# Side-chain preferences of a minibinder against a ribosomal subunit interface protein

The target is the ribosomal subunit interface protein of Candidatus Kuenenbacteria: MLSINYTYKNISERDKKFLQDYCLKKLDRFKVLMKRFREEECRLEVKAEAFATKAAYKVELIIHLPGNILMAKEDDHTIIEATDLAVDKLIIQLRKLISKNQ

The starting design is a minibinder of 69 residues: MTENEKVIEVAKELRDLVHREGLSMRSSADRKKVFRAAQRAAREYGMPDPFTSVNISMVIAYKLVEADQ

Predicted structure:
Amino acid sequence: MLSINYTYKNISERDKKFLQDYCLKKLDRFKVLMKRFREEECRLEVKAEAFATKAAYKVELIIHLPGNILMAKEDDHTIIEATDLAVDKLIIQLRKLISKNQ
Amino acid sequence: MTENEKVIEVAKELRDLVHREGLSMRSSADRKKVFRAAQRAAREYGMPDPFTSVNISMVIAYKLVEADQ
């Protein structure tokens, strides 16, 4: 099972639940791509912060792989959008890494 | 009407919008349309913290639409 660590700053409990549930649903995309690596050597960090003065949520995803660390961060006015944008950006990087290492 | 009740009613209005216009909560462009509707609804309900309330309404609407499928 892929290890996932969550870190929050100024995030409500409702938004924490959403982020965790949403990331689990998106995890299948990561797991399919990450089957090329030893699962015990991989981990995902999910960081979320709300900035009330900017009316924004920032989501940062970090994947630790053998020999590589990939990171994507996005911000948006809702946690849904910030998360979705960050996930999409990270998937692009994973695909590029896998293609390069063929 | 409590603030939580207002947030839920806005979420239901957003769900109805999604179905009425054939939108997808998986589409960033469509989510922007829903977000703008949420902002309008929050103003109409007189919500004091629209940043937090709109975000919560969007999250609930996302789950409602997902459950409808």

The site spans helices, strands and a loop of the target. One helical stretch presents Phe18 and Tyr22 among the charged residues Arg14, Asp15, Asp21 and Lys25. Another, following the loop residues His77 and Thr78, carries Ile79, Ile80 and Leu85 together with the acidic Glu81, Asp84 and Asp88. Target Phe51, Ala52, Ala55, Ala56 and Tyr57 form a largely nonpolar patch, mostly on strands. The binder's second helix faces the loop and the acidic cluster, while its third runs from the nonpolar patch to target Lys25.

All structures and binding effects described here, however plausible, are computed predictions and have not been measured. Each mutant is made from, and compared with, the best design so far, called the template.

## The nonpolar patch and target Arg14

The F51V mutation shortens binder Phe51, whose ring rests against target Phe51, Ala52, Ala55, Ala56 and Tyr57. It is predicted to compromise affinity for the target, and the template is unchanged. The mutant cannot be placed reliably on the target, so its contacts are unknown. Valine probably covers too little of the patch for an interface that, in this template, has limited support elsewhere.

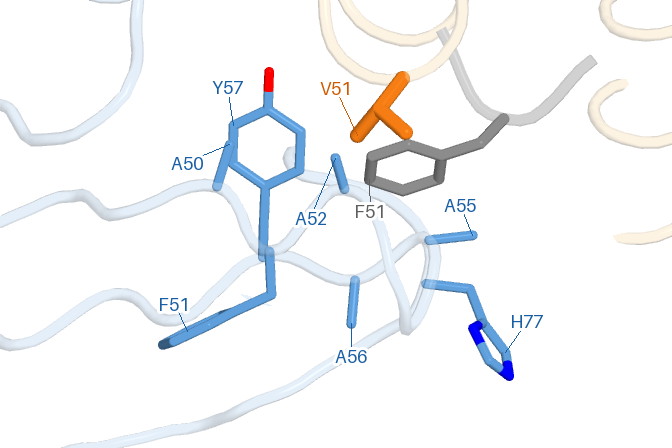
F51V beside target Phe51, Ala52, Ala55, Ala56 and Tyr57, with the old side chain in gray, the new one in orange and target residues in blue. The close-ups each come from a single predicted structure, whose polar contacts are dashed; the text goes by what most predictions agree on, which may be fewer bonds.

Mutant F51I replaces the same ring, on the same patch, with isoleucine. Its predicted binding is greatly diminished, and phenylalanine stays. Again no trustworthy arrangement of the complex emerges. The starting design seems to depend on the broad aromatic surface, although the size of this loss has no evident structural explanation.

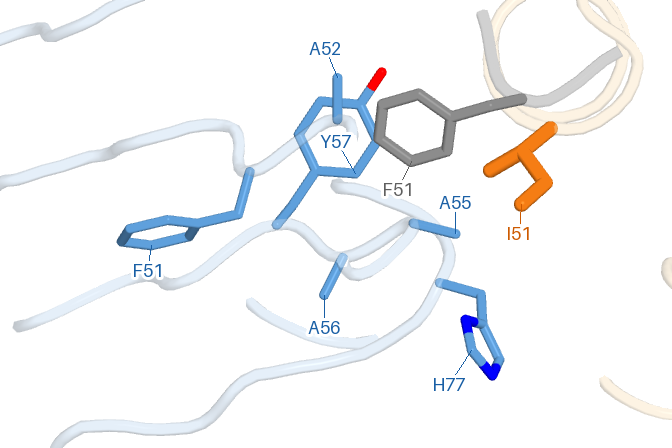
F51I, laid onto the template's pose, with target Phe51, Ala52, Ala55, Ala56 and Tyr57.

Further along the third helix, I56D alters binder Ile56, which lies against target Arg14. With the template as reference, computed affinity increases sharply. Asp56 forms a salt bridge with Arg14, and pairing that positive charge appears to outweigh any repulsion from target Asp15 nearby. The I56D mutant becomes the template.

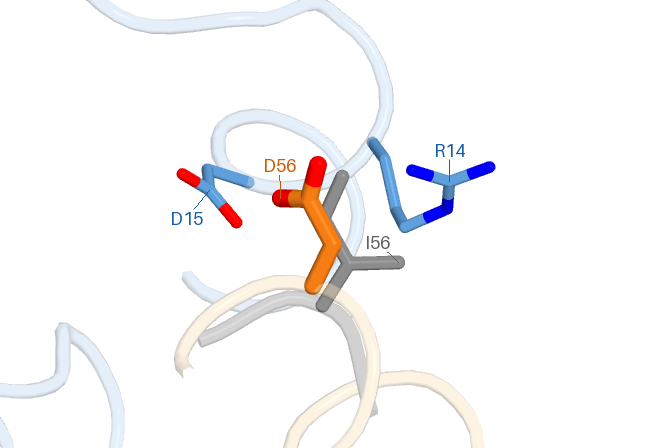
I56D with target Arg14 and Asp15.

## Along the binder's third helix

The Y62K mutation puts lysine in place of binder Tyr62, which in this template contacts target Phe18 and Ile80. If the binder acquires it, the complex is expected to be far less stable, so tyrosine is retained. The model offers no dependable position for the mutant. A flexible, charged side chain is presumably a poor substitute for a ring lying on hydrophobic residues.

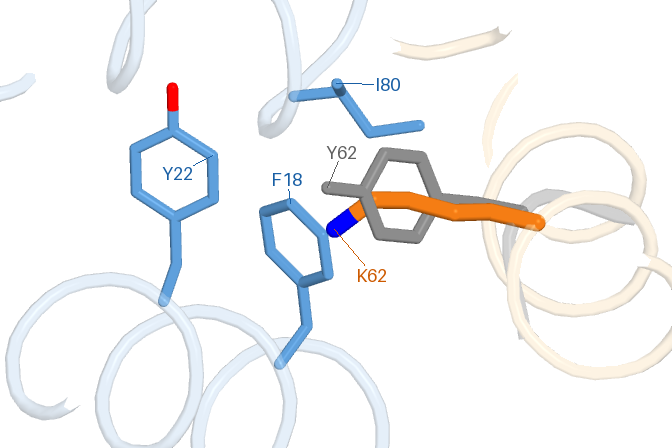
Y62K, superimposed on the template's pose, with target Phe18, Tyr22 and Ile80.

F51I is now made in the presence of Asp56, where binder Phe51 touches target Ala52, Ala55, Ala56 and Tyr57. Swapped into this template, it does not appreciably alter predicted binding and is not carried forward. Ile51 keeps contact only with Ala55. Since the same mutation is so damaging in the starting design, the Asp56 salt bridge probably steadies the complex enough to make full coverage of the patch dispensable.

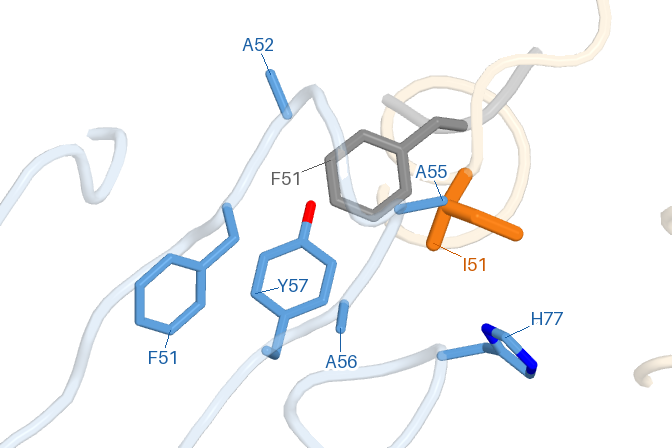
F51I in the Asp56 template, with target Ala52, Ala55, Ala56 and Tyr57.

The E66K mutation reverses the charge of binder Glu66, the salt-bridge partner of target Lys25. It severely compromises modelled affinity and is set aside. Although the mutant's placement is uncertain, the likely cause is that an attraction near the end of the helix turns into repulsion between lysines.

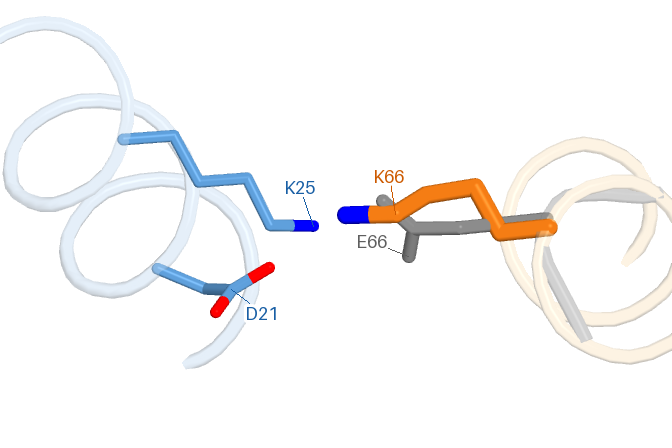
E66K, overlaid on the template's pose, with target Asp21 and Lys25.

Mutant F51V, also built on Asp56, removes the binder ring that covers target Ala52, Ala55, Ala56 and Tyr57. Target binding is predicted to be roughly preserved, and the template stands. Like isoleucine, valine reaches only Ala55. This supports the inference that the cost of trimming position 51 depends on how well the rest of the interface holds.

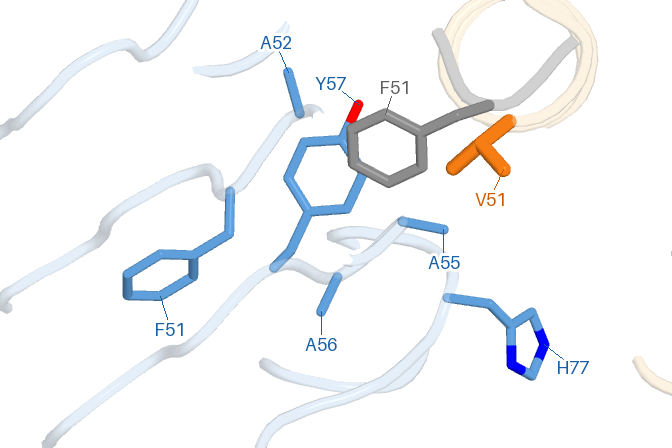
F51V in the Asp56 template, with target Ala52, Ala55, Ala56 and Tyr57.

## The acidic cluster and the middle of the interface

On the second helix, R31H replaces binder Arg31, which leans on target Ile80 and Asp84 and forms salt bridges with Glu81 and Asp84. Predicted affinity decreases steeply relative to the template, which keeps its arginine. No bound geometry can be assigned with confidence. Histidine is shorter and mostly uncharged at neutral pH, so it probably cannot engage the acidic cluster as arginine does.

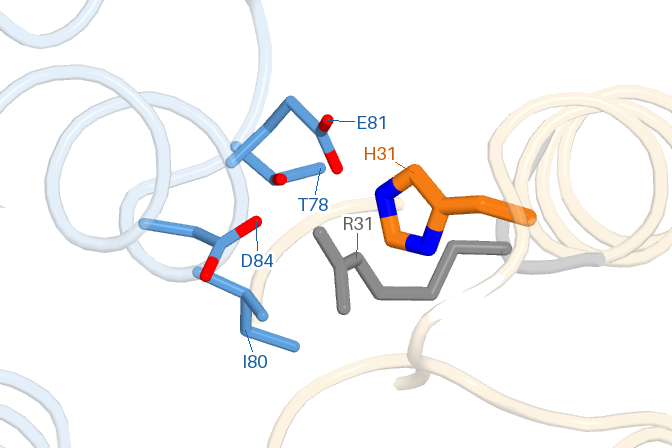
R31H, laid onto the template's pose, with target Thr78, Ile80, Glu81 and Asp84.

The A61I mutation enlarges binder Ala61, which has no persistent contact with the target. With this change, the complex is expected to be about as stable as before, and alanine is kept. Ile61 likewise finds no lasting partner. Elsewhere, binder Asn4 gains a hydrogen bond to target Arg14, and binder Arg31 loses its packing against target Asp84. Position 61 seems to lie outside the binding surface, where added bulk matters little.

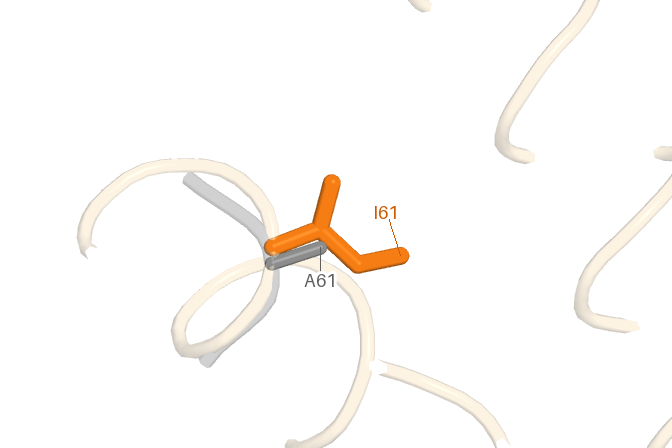
A61I, with no target residue near enough to be drawn.

N55D converts the amide of binder Asn55 to a carboxylate. The asparagine sits against target Tyr57 and makes hydrogen bonds to Asp15, Tyr57 and the backbone of Ile79. Introduced into the template, the change strongly impairs computed binding and is dropped. The mutant has no reliable modelled complex, but the chemistry suggests a reason: aspartate, though similar in size, lacks the amide's hydrogen-bond donor and would bring negative charge up to Asp15.

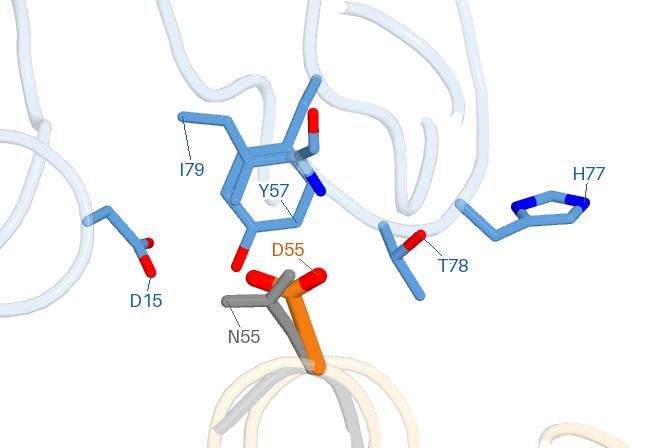
N55D, superimposed on the template's pose, with target Asp15, Tyr57, Thr78 and Ile79.

The S28R mutation replaces binder Ser28, which hydrogen-bonds to target Glu81. It boosts predicted affinity for the target. Arg28 forms salt bridges with Glu81, Asp84 and Asp88 and lies against Leu85. Its length and positive charge probably let it engage parts of the acidic cluster that serine cannot reach. S28R joins I56D in the template.

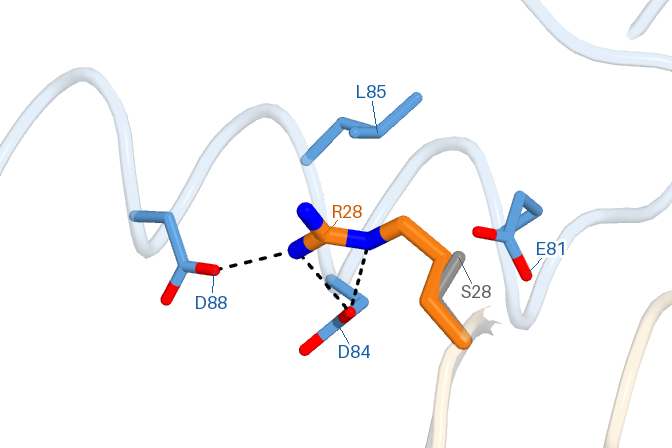
S28R with target Glu81, Asp84, Leu85 and Asp88.

## Around target Tyr57 and Arg14

Mutant T52R introduces arginine at binder Thr52, which only grazes target Tyr57. Modelled binding is essentially preserved, and the mutation is not adopted. Arg52 makes hydrogen bonds to target Asn10, including its backbone. These peripheral bonds may do no more than repay the cost of ordering a long side chain and displacing its water.

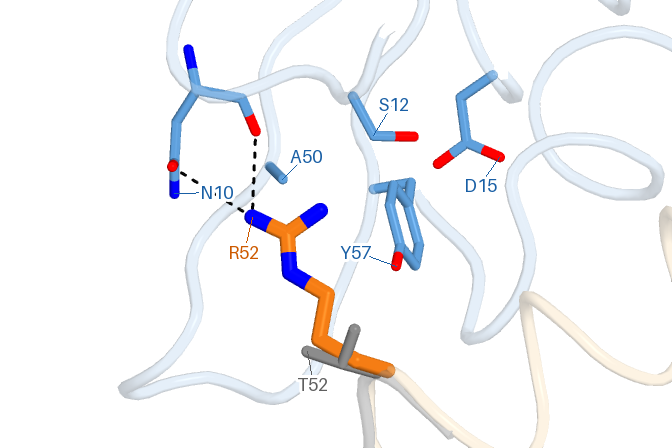
T52R with target Asn10, Ser12, Asp15 and Tyr57.

I60V trims binder Ile60, which touches target Arg14. Following this mutation, computed affinity is maintained near that of the template, which remains in use. Val60 still meets Arg14, suggesting that isoleucine's extra carbon contributes little. Binder Asn4 also gains a hydrogen bond to Arg14, and binder Lys63 no longer sits close to the like-charged target Lys25, without evident net benefit.

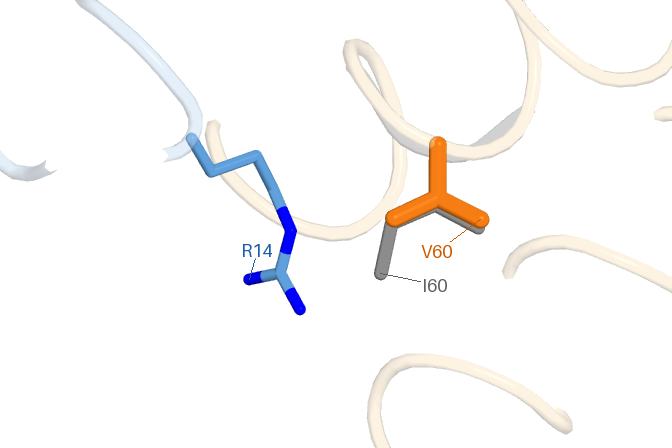
I60V with target Arg14.

F51Y adds a hydroxyl to binder Phe51, here in contact with target Phe51, Ala52, Ala55, Ala56 and Tyr57. Assuming the binder acquires it, the complex is predicted to be about as stable as before, and the template keeps phenylalanine. Tyr51 contacts only Ala55, as isoleucine and valine do. Once Asp56 is present, extensive packing on this patch again appears to be optional.

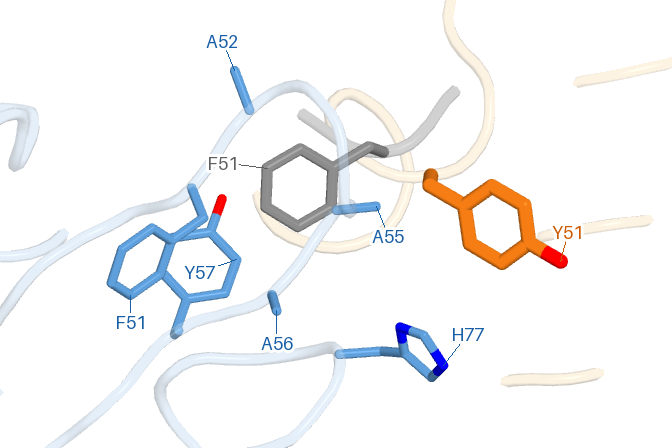
F51Y with target Phe51, Ala52, Ala55, Ala56 and Tyr57.

## From target Phe18 to the acidic cluster

V59W substitutes tryptophan for binder Val59, which nestles against target Arg14, Phe18 and Ile80. Swapped into the template, it greatly impairs predicted binding and is discarded. Trp59 hydrogen-bonds to target Asp15 and touches Phe18, Leu19, Tyr22, Ile79 and Ile80. Binder Asn4 gains a hydrogen bond to target Arg14, and binder Lys63 meets target Phe18. However, binder Arg28 loses its salt bridges to Asp84 and Asp88, and binder Arg31 no longer lies against Asp84. The bulky ring may shift the binder so that local gains come at the expense of the second helix.

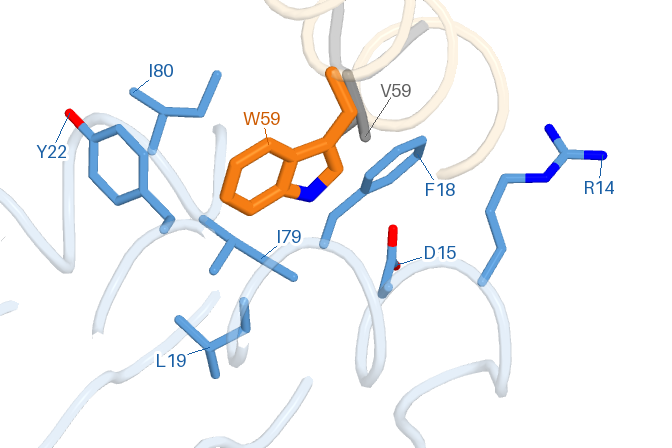
V59W with target Asp15, Phe18, Leu19, Tyr22, Ile79 and Ile80.

The R28V mutation replaces binder Arg28, which pairs with target Glu81, Asp84 and Asp88 and rests on Leu85. It compromises computed affinity, so arginine stays. Val28 merely brushes Glu81 and Asp84. Like serine, it is short and uncharged, which fits the view that this position benefits from reach and positive charge.

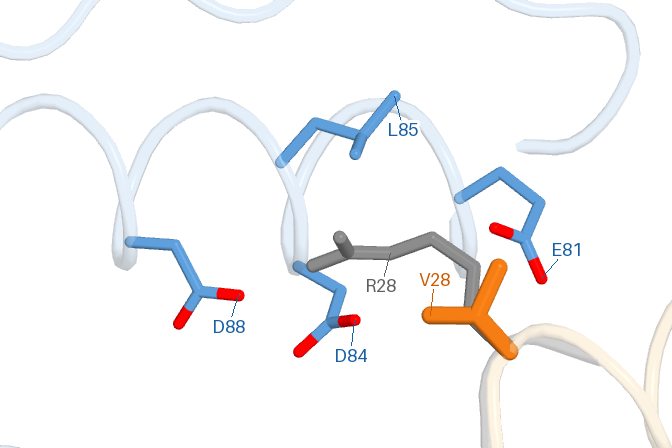
R28V with target Glu81, Asp84, Leu85 and Asp88.

Mutant V59Q places glutamine where binder Val59 meets target Arg14, Phe18 and Ile80. Predicted binding is diminished, and valine is retained. Gln59 hydrogen-bonds to target Asp15 and touches Phe18, as binder Lys63 now does, but it gives up Arg14 and Ile80. As with tryptophan, binder Arg28 loses its bridges to Asp84 and Asp88, and binder Arg31 its packing on Asp84. The shared pattern suggests that longer side chains here disturb the binder's seating, whether polar or aromatic.

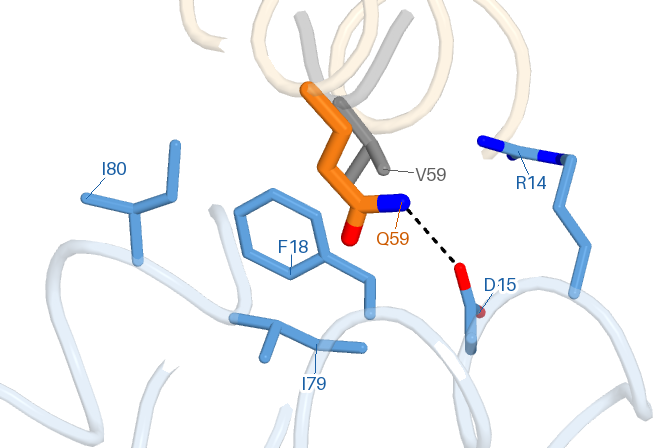
V59Q with target Arg14, Asp15, Phe18 and Ile80.

R31M exchanges binder Arg31 for methionine; the arginine contacts target Ile80 and is salt-bridged to Glu81 and Asp84. With the template as reference, expected affinity decreases greatly, and the mutation is not kept. Met31 lies against Ile80 and Glu81 but cannot form salt bridges. Binder Arg28 also loses its bridges to Glu81 and Asp84, and binder Val59 parts from target Arg14. New salt bridges from binder Lys32 to target Asp76 and Glu81 apparently fail to compensate. Taken with R31H, this suggests that position 31 needs arginine's charge as well as its length.

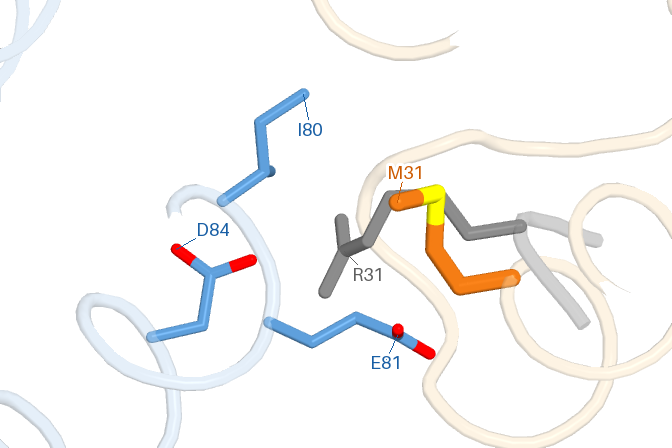
R31M with target Ile80, Glu81 and Asp84.

## The interface as a whole

The best design of the series is S28R/I56D. It is predicted to bind far better than the starting design, and its interface is modelled with confidence.

Its sequence is: MTENEKVIEVAKELRDLVHREGLSMRSRADRKKVFRAAQRAAREYGMPDPFTSVNDSMVIAYKLVEADQ

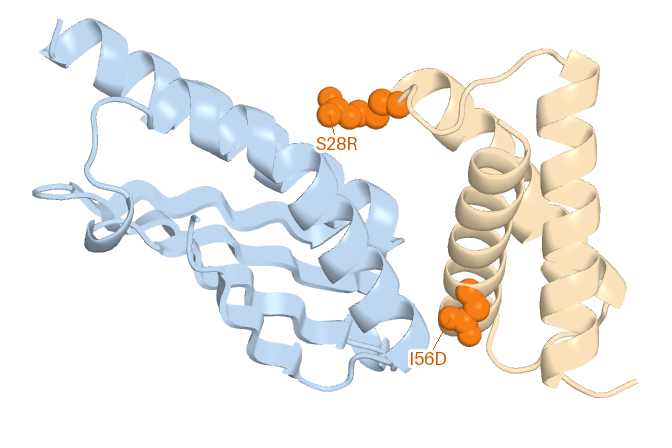
The whole S28R/I56D complex, with the target in pale blue, the binder in pale orange and the side chains that differ from the start as orange spheres.

The predictions favor a binder that matches the target's charges region by region. Arginines at binder positions 28 and 31 serve the acidic cluster of target Glu81, Asp84 and Asp88, while acidic residues at 56 and 66 pair with target Arg14 and Lys25, respectively. Between these anchors, the preferred side chains are a neutral, hydrogen-bonding amide at 55, a compact hydrophobic residue at 59 and an aromatic ring at 62, the latter two against target Phe18 and Ile80.

Binder position 51 favors phenylalanine in the starting design, but accepts valine, isoleucine or tyrosine in templates carrying Asp56. Positions 52, 60 and 61 each tolerate the substitution examined, without predicted gain. The changes to avoid are loss of positive charge at 28 or 31, a carboxylate at 55, lysine at 62 or 66, and longer side chains at 59, whose new contacts appear to cost salt bridges elsewhere in the interface.